# Mutating a nanobody against a Nitrosopumilus output domain-containing protein

The target is the Nitrosopumilus output domain-containing protein from a Thermoprotei archaeon.

Target sequence: MSEKRELVRNFLKEVLSEVFAPSFYVVLEYHTSKMLGEDFADCLMRDPRKAYEIMTKVLNSEYTVHILDSLVSRHLESLGIDIKDSIMKLKEGDNKLIILAAEKYFKLRRRK

Starting nanobody (numbered sequentially along the chain): EVQLVESGGGLVQAGGSLRLSCVASGITVRTAPLAWYRQPPGNERDWVATILNSFILYADSVKGRFTVSRDNAKNTLYLQMNSLEPEDTATYYCWDPLNRIWGQGTLVTVSS

In silico complex, binder last:
Amino acid sequence: MSEKRELVRNFLKEVLSEVFAPSFYVVLEYHTSKMLGEDFADCLMRDPRKAYEIMTKVLNSEYTVHILDSLVSRHLESLGIDIKDSIMKLKEGDNKLIILAAEKYFKLRRRK
Amino acid sequence: EVQLVESGGGLVQAGGSLRLSCVASGITVRTAPLAWYRQPPGNERDWVATILNSFILYADSVKGRFTVSRDNAKNTLYLQMNSLEPEDTATYYCWDPLNRIWGQGTLVTVSS
């Protein structure tokens, strides 16, 4: 089902641009394409552990991935979304938290 | 309390160089995620560069000309700007995305 994949892709593009760098998602896509021949969102939905491994390789350490996770969590908190560790959960093979975060993020952006 | 104080801005001719400093207190520059942004006159703030642990990304417009570095002993983040162009004219800001703190900025004017 591509709806959740697109939601997660757009969530990551926007949030990683806000908390880290506008070009970072492009870097993730480049490395994912080179290693697996698929895009990063597809990899994340299919195999969260592999997506975590790619992030670790690109950032050169798990410590740096943890810092990025903290930035994402803090950004979500500033928007009123109480979801923490959505990136670190990928290490455990769990993409449910990042999917939920993406769903809540775009629901708030619609604002009535 | 986290504070960021930029300095080193000034008037410089095109082709020249400047080094900006961002002195931090309340955080440790060695470990903190930090970024440089700039605001050209009459425009919105543009991302320049971000350092996340040892990983650094630059905006395409400054890549190869600007370099980010740390001086951990002085708790200072630097932006070395070479080959300056008139379009680099802006107020430059240091940003702590985790604590969501901006410095007050330092003005760089590049004359043709």
């Amino acid at each position: 089902m591509s709806e959740k994949r697109e939601l997660v892709r757009n969530f990551l593009k926007e949030v990683l641009s806000e908390v880290f760098a506008p070009s970072f998602y492009v870097v993730l896509e480049y490395h994912t394409s080179k290693m697996l021949g698929e895009d990063f969102a597809d990899c994340l939905m299919r195999d969260p552990r592999k997506a975590y491994e790619i992030m670790t390789k690109v950032l050169n350490s798990e410590y740096t991935v943890h810092i990025l996770d903290s930035l994402v969590s803090r950004h979500l908190e500033s928007l009123g979304i109480d979801i923490k560790d959505s990136i670190m959960k990928l290490k455990e093979g769990d993409n449910k938290l990042i999917i939920l975060a993406a769903e809540k993020y775009f629901k708030l952006r619609r604002r009535k | 309390e986290v504070q960021l104080v930029e300095s080193g801005g000034g008037l410089v001719q095109a082709g020249g160089s400047l080094r900006l400093s961002c002195v931090a207190s309340g955080i440790t520059v060695r470990t903190a995620p930090l970024a440089w942004y700039r605001q050209p006159p009459g425009n919105e703030r543009d991302w320049v560069a971000t350092i996340l642990n040892s990983f650094i990304l630059y905006a395409d417009s400054v890549k190869g000309r600007f370099t980010v570095s740390r001086d951990n002993a002085k708790n200072t983040l630097y932006l070395q700007m070479n080959s300056l162009e008139p379009e680099d004219t802006a107020t430059y800001y240091c940003w702590d995305p985790l604590n969501r703190i901006w410095g007050q900025g330092t003005l760089v004017t590049v004359s043709s």

All structures and outcomes here are computed predictions, not measurements, and real binding may differ.

## L52K and F55S

The binder bearing L52K and F55S was predicted to engage the target far less tightly than the starting design. In the binder's CDR2, Leu52 had rested on target Phe20, Thr64, Ile67 and Leu68, and Phe55 on target Phe20, Val58 and Leu59. The mutant had no reliable pose. A charge and a small polar group probably suited this greasy surface poorly, though their effects could not be separated.

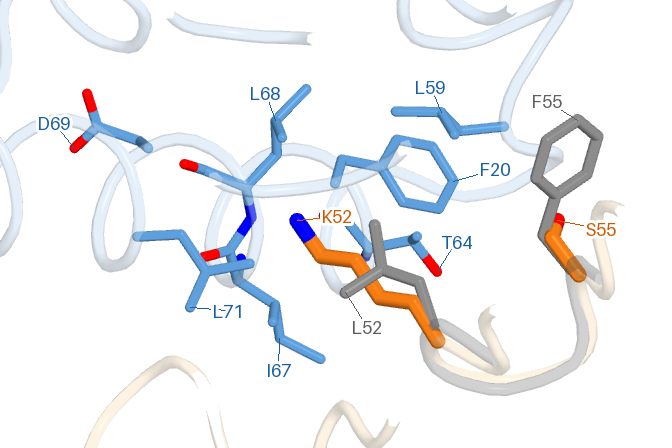
L52K and F55S overlaid on the earlier pose near target Phe20, Leu59 and Ile67, with old side chains gray, new ones orange and target residues blue. Each close-up shows one of several predicted models, with close polar atoms joined by dashes; the text follows the consensus of the predictions, so the two can differ.

## L52I and N53P

L52I with N53P appeared highly detrimental to predicted binding. Binder Asn53 had lain against target Tyr63 and hydrogen-bonded to Thr64, but the mutant could not be placed with confidence. Isoleucine branches closer to the backbone than leucine, and proline restricts the backbone, so either might have distorted CDR2.

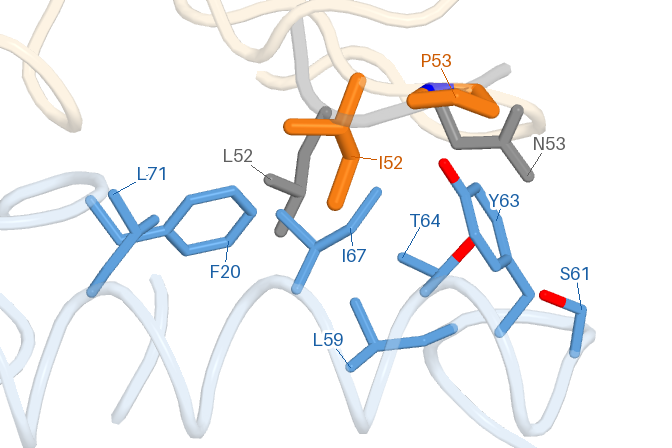
L52I and N53P near target Phe20, Tyr63, Thr64 and Ile67.

## L98I and N99G

When L98I and N99G were introduced, the predicted verdict was severe impairment. In CDR3, Leu98 had contacted target Ser70 and Leu71, with a backbone hydrogen bond to Arg74, which binder Asn99 only grazed. No convincing complex emerged, perhaps because altered branching or glycine's flexibility unsettled the loop.

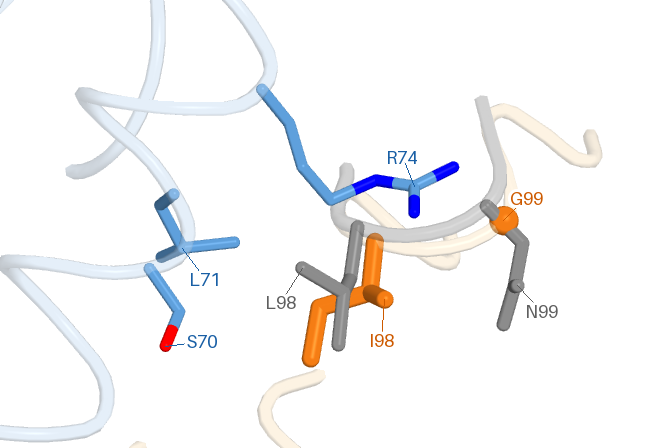
L98I and N99G near target Ser70, Leu71 and Arg74.

## R30D

The R30D binder was expected to hold the target about as tightly as the working design, which stayed unchanged. Neither arginine nor aspartate made steady target contact from this CDR1 position, which likely explains why reversing the charge mattered so little.

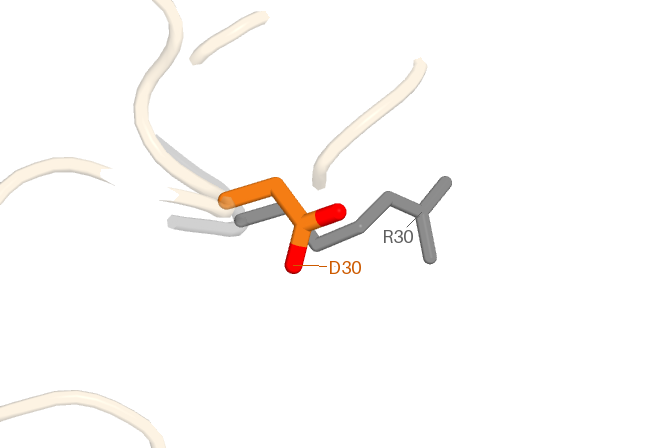
R30D, with no target residue close enough to draw.

## L52R and R100Y

L52R with R100Y looked very damaging to modelled binding. The binder's Leu52 had sat in the hydrophobic patch around target Phe20, and its CDR3 Arg100 against target Ser78. The mutant had no dependable pose. Burying a charge at 52 was a plausible cause, but the tyrosine may have contributed.

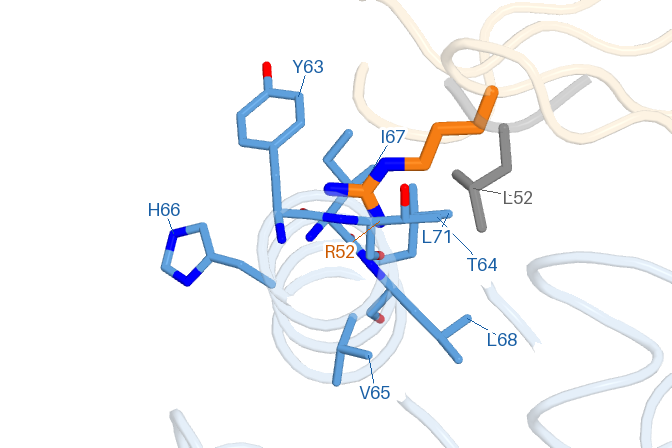
L52R overlaid on the earlier pose near target Thr64, Ile67 and Leu68.

## F55Y

With F55Y, the predicted verdict was impairment. The new tyrosine kept target Phe20 and Leu59 but traded Val58 for Phe24, while binder Leu57 lost contact with target Phe20. The added hydroxyl probably made the ring sit differently among these nonpolar side chains.

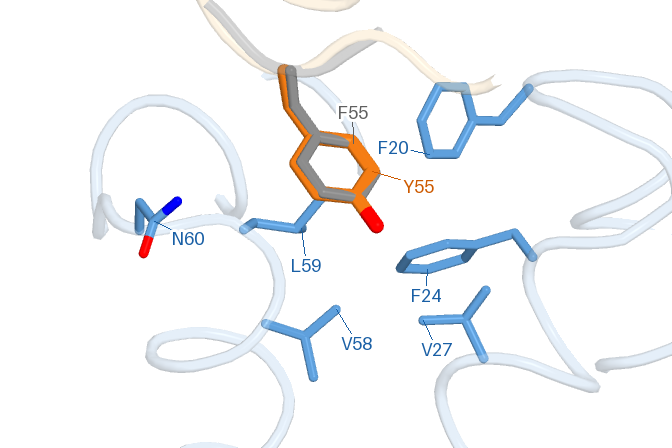
F55Y near target Phe20, Phe24, Val58 and Leu59.

## F55L and P97S

The binder carrying F55L and P97S was predicted to bind less tightly than the working design. Its Leu55 reached target Phe20 and Phe24 but not Val58 or Leu59. In CDR3, Pro97 had leaned on target Leu71, whereas serine only brushed Leu71 and Val19. Binder residues 52, 53 and 57 also lost contacts, so both mutations may have loosened the fit.

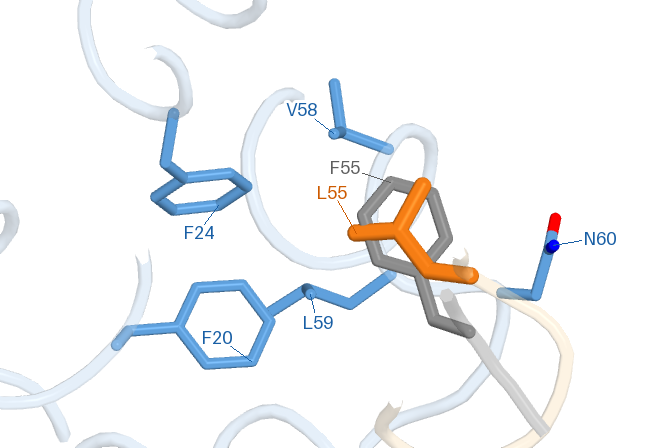
F55L near target Phe20, Phe24, Val58 and Leu59.

## L52V and L57P

L52V with L57P appeared detrimental to predicted binding. Binder Leu57, in CDR2, had covered target Phe20, Ala21 and Phe24, but the mutant's pose was too uncertain to read contacts from. Valine may have been too short at 52, or proline may have disrupted the backbone at 57.

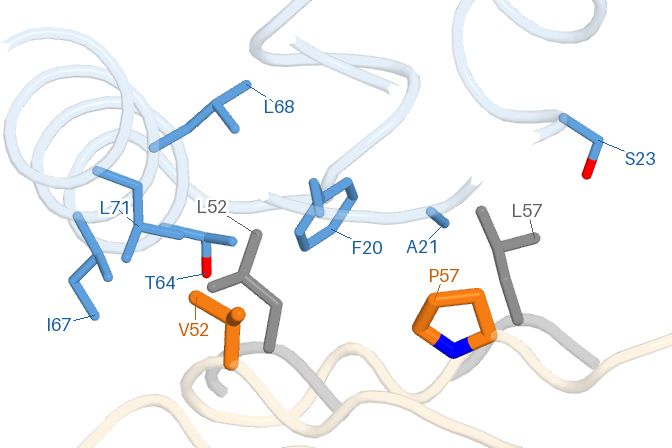
L52V and L57P near target Phe20, Ala21 and Ile67.

## L57I and P97L

Once L57I and P97L were introduced, the predicted verdict was improvement, and this mutant became the working design. Binder Ile57 kept target Phe24 and exchanged Phe20 and Ala21 for Ser23. Binder Leu97 kept target Leu71 and reached Phe20, which proline had not. Elsewhere, the binder's framework Trp47 gained target Ser23, and its Leu52 lost target Leu68. The pair may have shared out the hydrophobic surface better, though neither was tested alone.

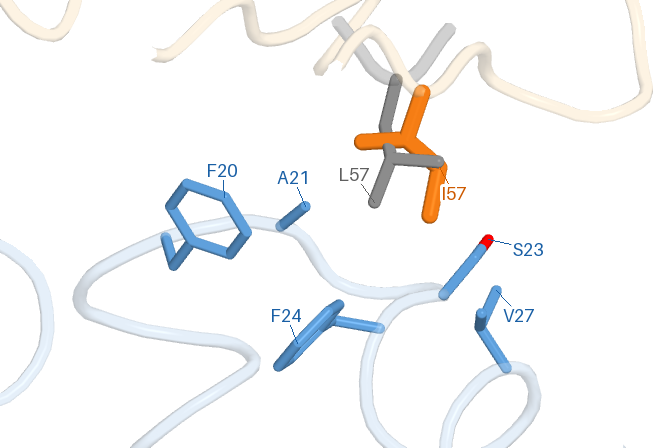
L57I near target Phe20, Ala21, Ser23 and Phe24.

## S54L

The S54L binder was expected to grip the target less tightly than the working design. Ser54, in CDR2, had hydrogen-bonded to target Asn60. Leucine cannot make that side-chain bond and found no steady contact in exchange, which probably explains the loss. Binder Trp47 also slipped off target Ser23.

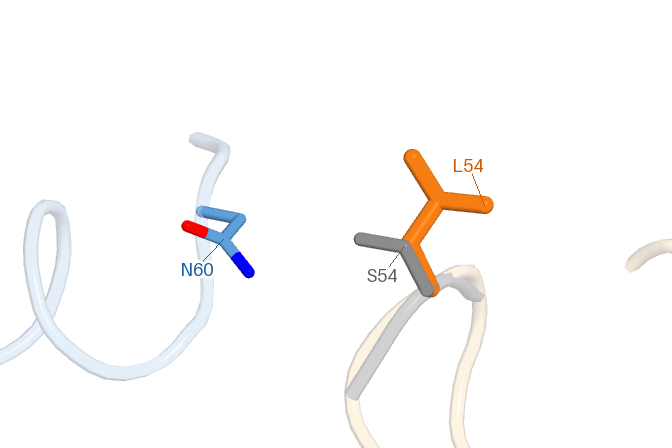
S54L beside target Asn60.

## T31S and T50Y

T31S with T50Y appeared strongly detrimental to computed binding, and no trustworthy pose remained. Thr31, in CDR1, had only skimmed target Tyr63, whereas Thr50, in CDR2, had pressed against target Phe20 and hydrogen-bonded to its backbone. A bulky tyrosine in that close fit was the likelier culprit, although it was not isolated.

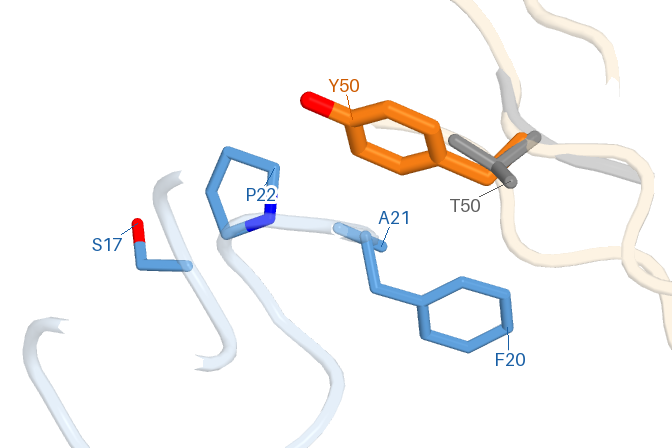
T50Y overlaid on the earlier pose near target Phe20, Ala21 and Pro22.

## L52K

With L52K alone, the predicted verdict was severe impairment. Binder Leu52 had nestled against target Phe20, Thr64 and Ile67, and lysine left no credible pose. This mutation was therefore enough by itself to upset the complex, presumably because it put a charge on a largely nonpolar patch.

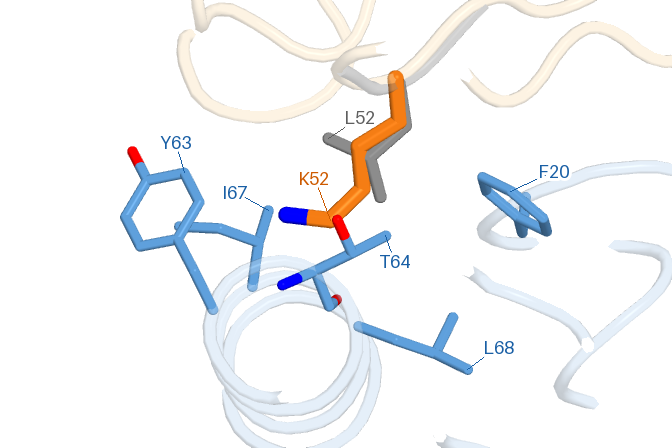
L52K overlaid on the earlier pose near target Phe20, Thr64 and Ile67.

## N53G

The binder bearing N53G was predicted to engage the target more tightly than the working design, and it took over that role. Asn53's hydrogen bond to target Thr64 gave way to a faint touch, and binder Trp47 lost target Ser23. These contacts did not explain the gain. Glycine may have let the CDR2 turn adopt a less strained shape.

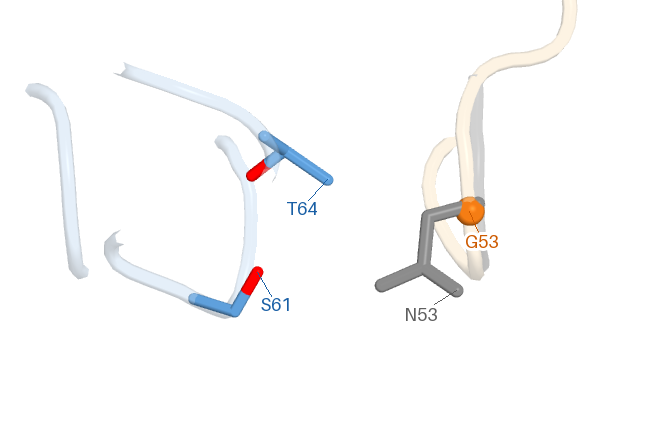
N53G near target Ser61 and Thr64.

## F55I and Y58F

F55I with Y58F looked highly detrimental to predicted binding. Binder Phe55 had by now spanned target Phe20, Phe24, Val58 and Leu59, but isoleucine retained only Leu59. Binder Tyr58, in CDR2, had grazed target Ser23, and phenylalanine there made no steady contact. Binder Ile57 lost Ser23 too. The missing ring at 55 probably mattered most, though both positions changed together.

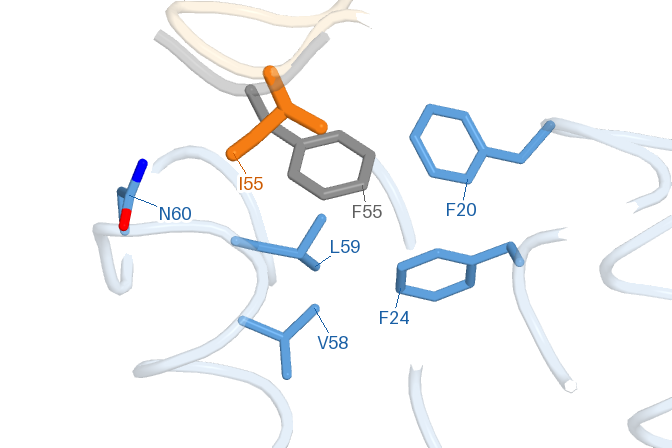
F55I near target Phe20, Phe24, Val58 and Leu59.

## T31L and L98W

When T31L and L98W were introduced, the predicted verdict was improvement, and both were carried into the working design. Binder Leu31 settled against target Tyr63, which threonine had hardly reached. Binder Trp98 kept leucine's contact with target Leu71 and the backbone hydrogen bond to Arg74, while adding packing against Ser70 and Arg74. The backbone of binder Leu97 gained a bond to Arg74 as well. Both larger side chains plausibly helped, since leucine suits an aromatic neighbor and tryptophan can lie along an arginine.

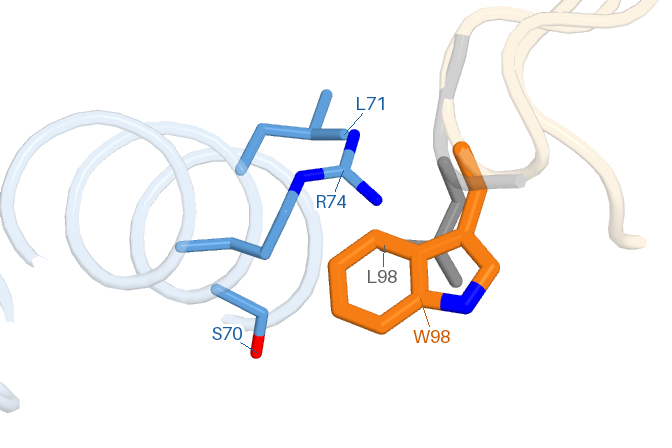
L98W near target Ser70, Leu71 and Arg74.

## F55V

The F55V binder was expected to bind far less tightly than the working design. Valine touched target Leu59 and Asn60 but gave up Phe20, Phe24 and Val58. Binder Ile57 shifted from target Ser23 toward Phe20 and Ala21. As a lone mutation, this suggested that position 55 needed phenylalanine's size and shape as well as its hydrophobicity.

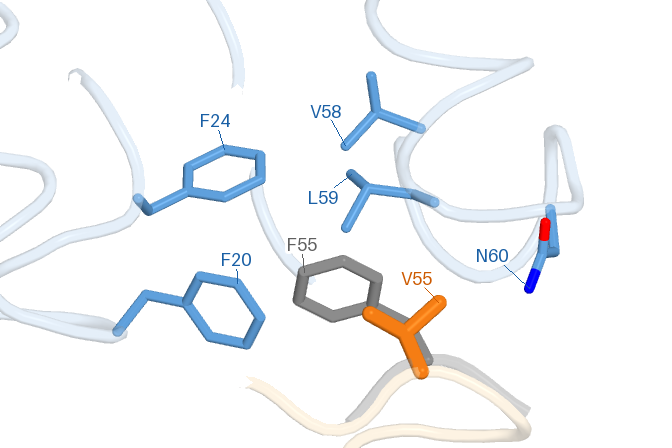
F55V near target Phe20, Phe24, Leu59 and Asn60.

## F55M and I57V

F55M with I57V appeared very harmful to modelled binding. Binder Met55 kept target Phe24, Val58 and Leu59 but missed Phe20. Binder Val57 contacted target Phe20 and Ala21 in place of isoleucine's Ser23, Phe24 and Val27. A flexible chain replacing the ring, a shorter neighbor, or both may have left this surface poorly filled.

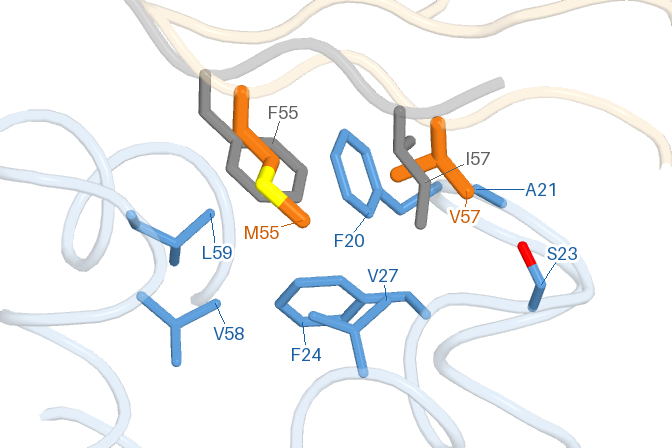
F55M and I57V near target Phe20, Phe24, Val27 and Leu59.

## F55S and L97Y

With F55S and L97Y, the predicted verdict was a large impairment, with no well-defined pose. Serine removed the binder's ring from the pocket beside target Phe20, while tyrosine replaced a CDR3 leucine that had touched Phe20 and bonded through its backbone to target Arg74. The other mutants at 55 suggested serine could account for this, leaving tyrosine's effect unknown.

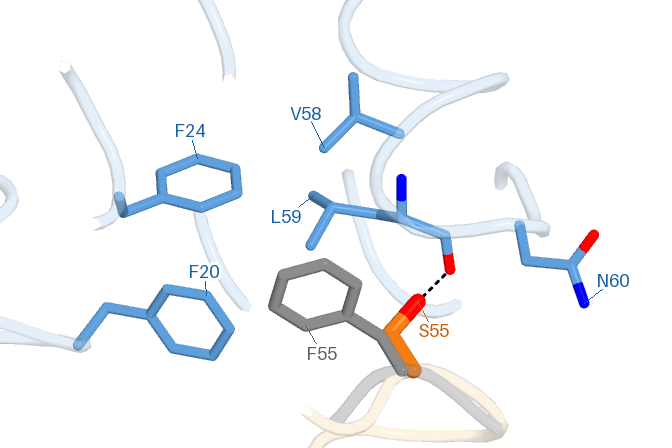
F55S near target Phe20, Phe24, Val58 and Leu59.

## R100L

The binder bearing R100L was predicted to engage the target much less tightly than the working design. Binder Arg100 had sat near the like-charged target Arg74, and leucine packed against that residue instead, while binder Pro33 in CDR1 lost target Leu71. Removing a repulsion would normally help, and the contacts did not explain so large a drop.

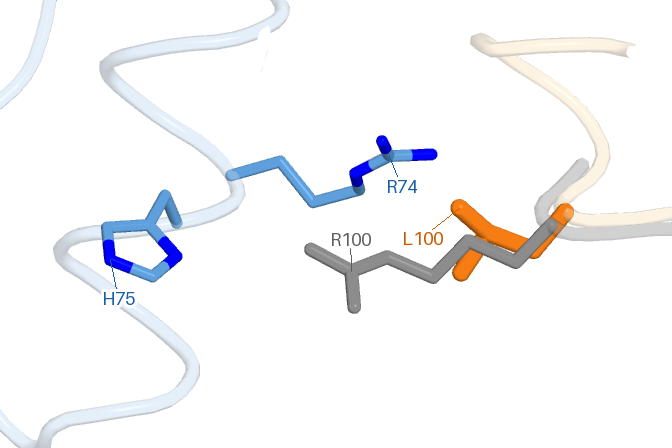
R100L near target Arg74 and His75.

## The final design

The best design combined T31L, N53G, L57I, P97L and L98W. It was predicted to bind far better than the starting nanobody, with a confidently modelled interface.

Final sequence: EVQLVESGGGLVQAGGSLRLSCVASGITVRLAPLAWYRQPPGNERDWVATILGSFIIYADSVKGRFTVSRDNAKNTLYLQMNSLEPEDTATYYCWDLWNRIWGQGTLVTVSS

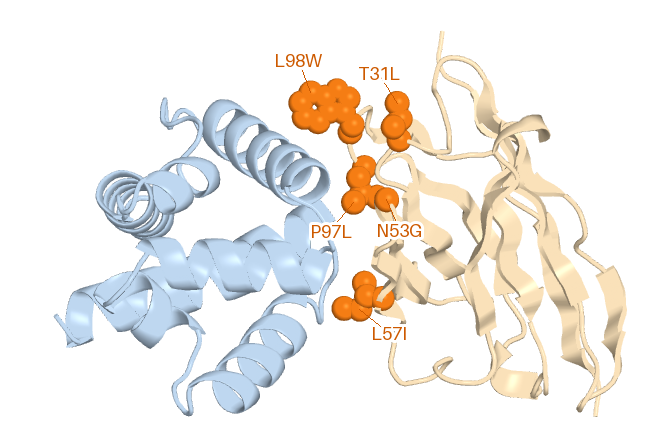
The final complex, with the target pale blue, the binder pale orange and side chains that differ from the start as orange spheres.

## What this target wants from a binder

The predictions favored close hydrophobic packing around target Phe20. Binder Phe55 spanned Phe20, Phe24, Val58 and Leu59, while binder Leu52 bridged Phe20, Thr64 and Ile67. Every mutant that replaced either residue fared worse, even with conservative substitutions, though many carried a second mutation. Binder Ile57 and Leu97, favored as a pair, extended this packing, and binder Trp47 and Pro33 covered target Ala21 to Ser23 and Ile67 and Leu71, respectively.

Small hydroxyl side chains suited binder positions 50 and 54, bonding to the target's Phe20 backbone and Asn60, while glycine was preferred over asparagine at 53. Toward the edges, the predictions favored binder Leu31 on target Tyr63 together with binder Trp98 on target Ser70, Leu71 and Arg74.

The changes to avoid, by these predictions, were a positive charge at binder position 52, a smaller or more polar side chain at 55, and leucine at 54 or 100. Both mutants that put proline into CDR2 also fared worse, although proline was never tested alone.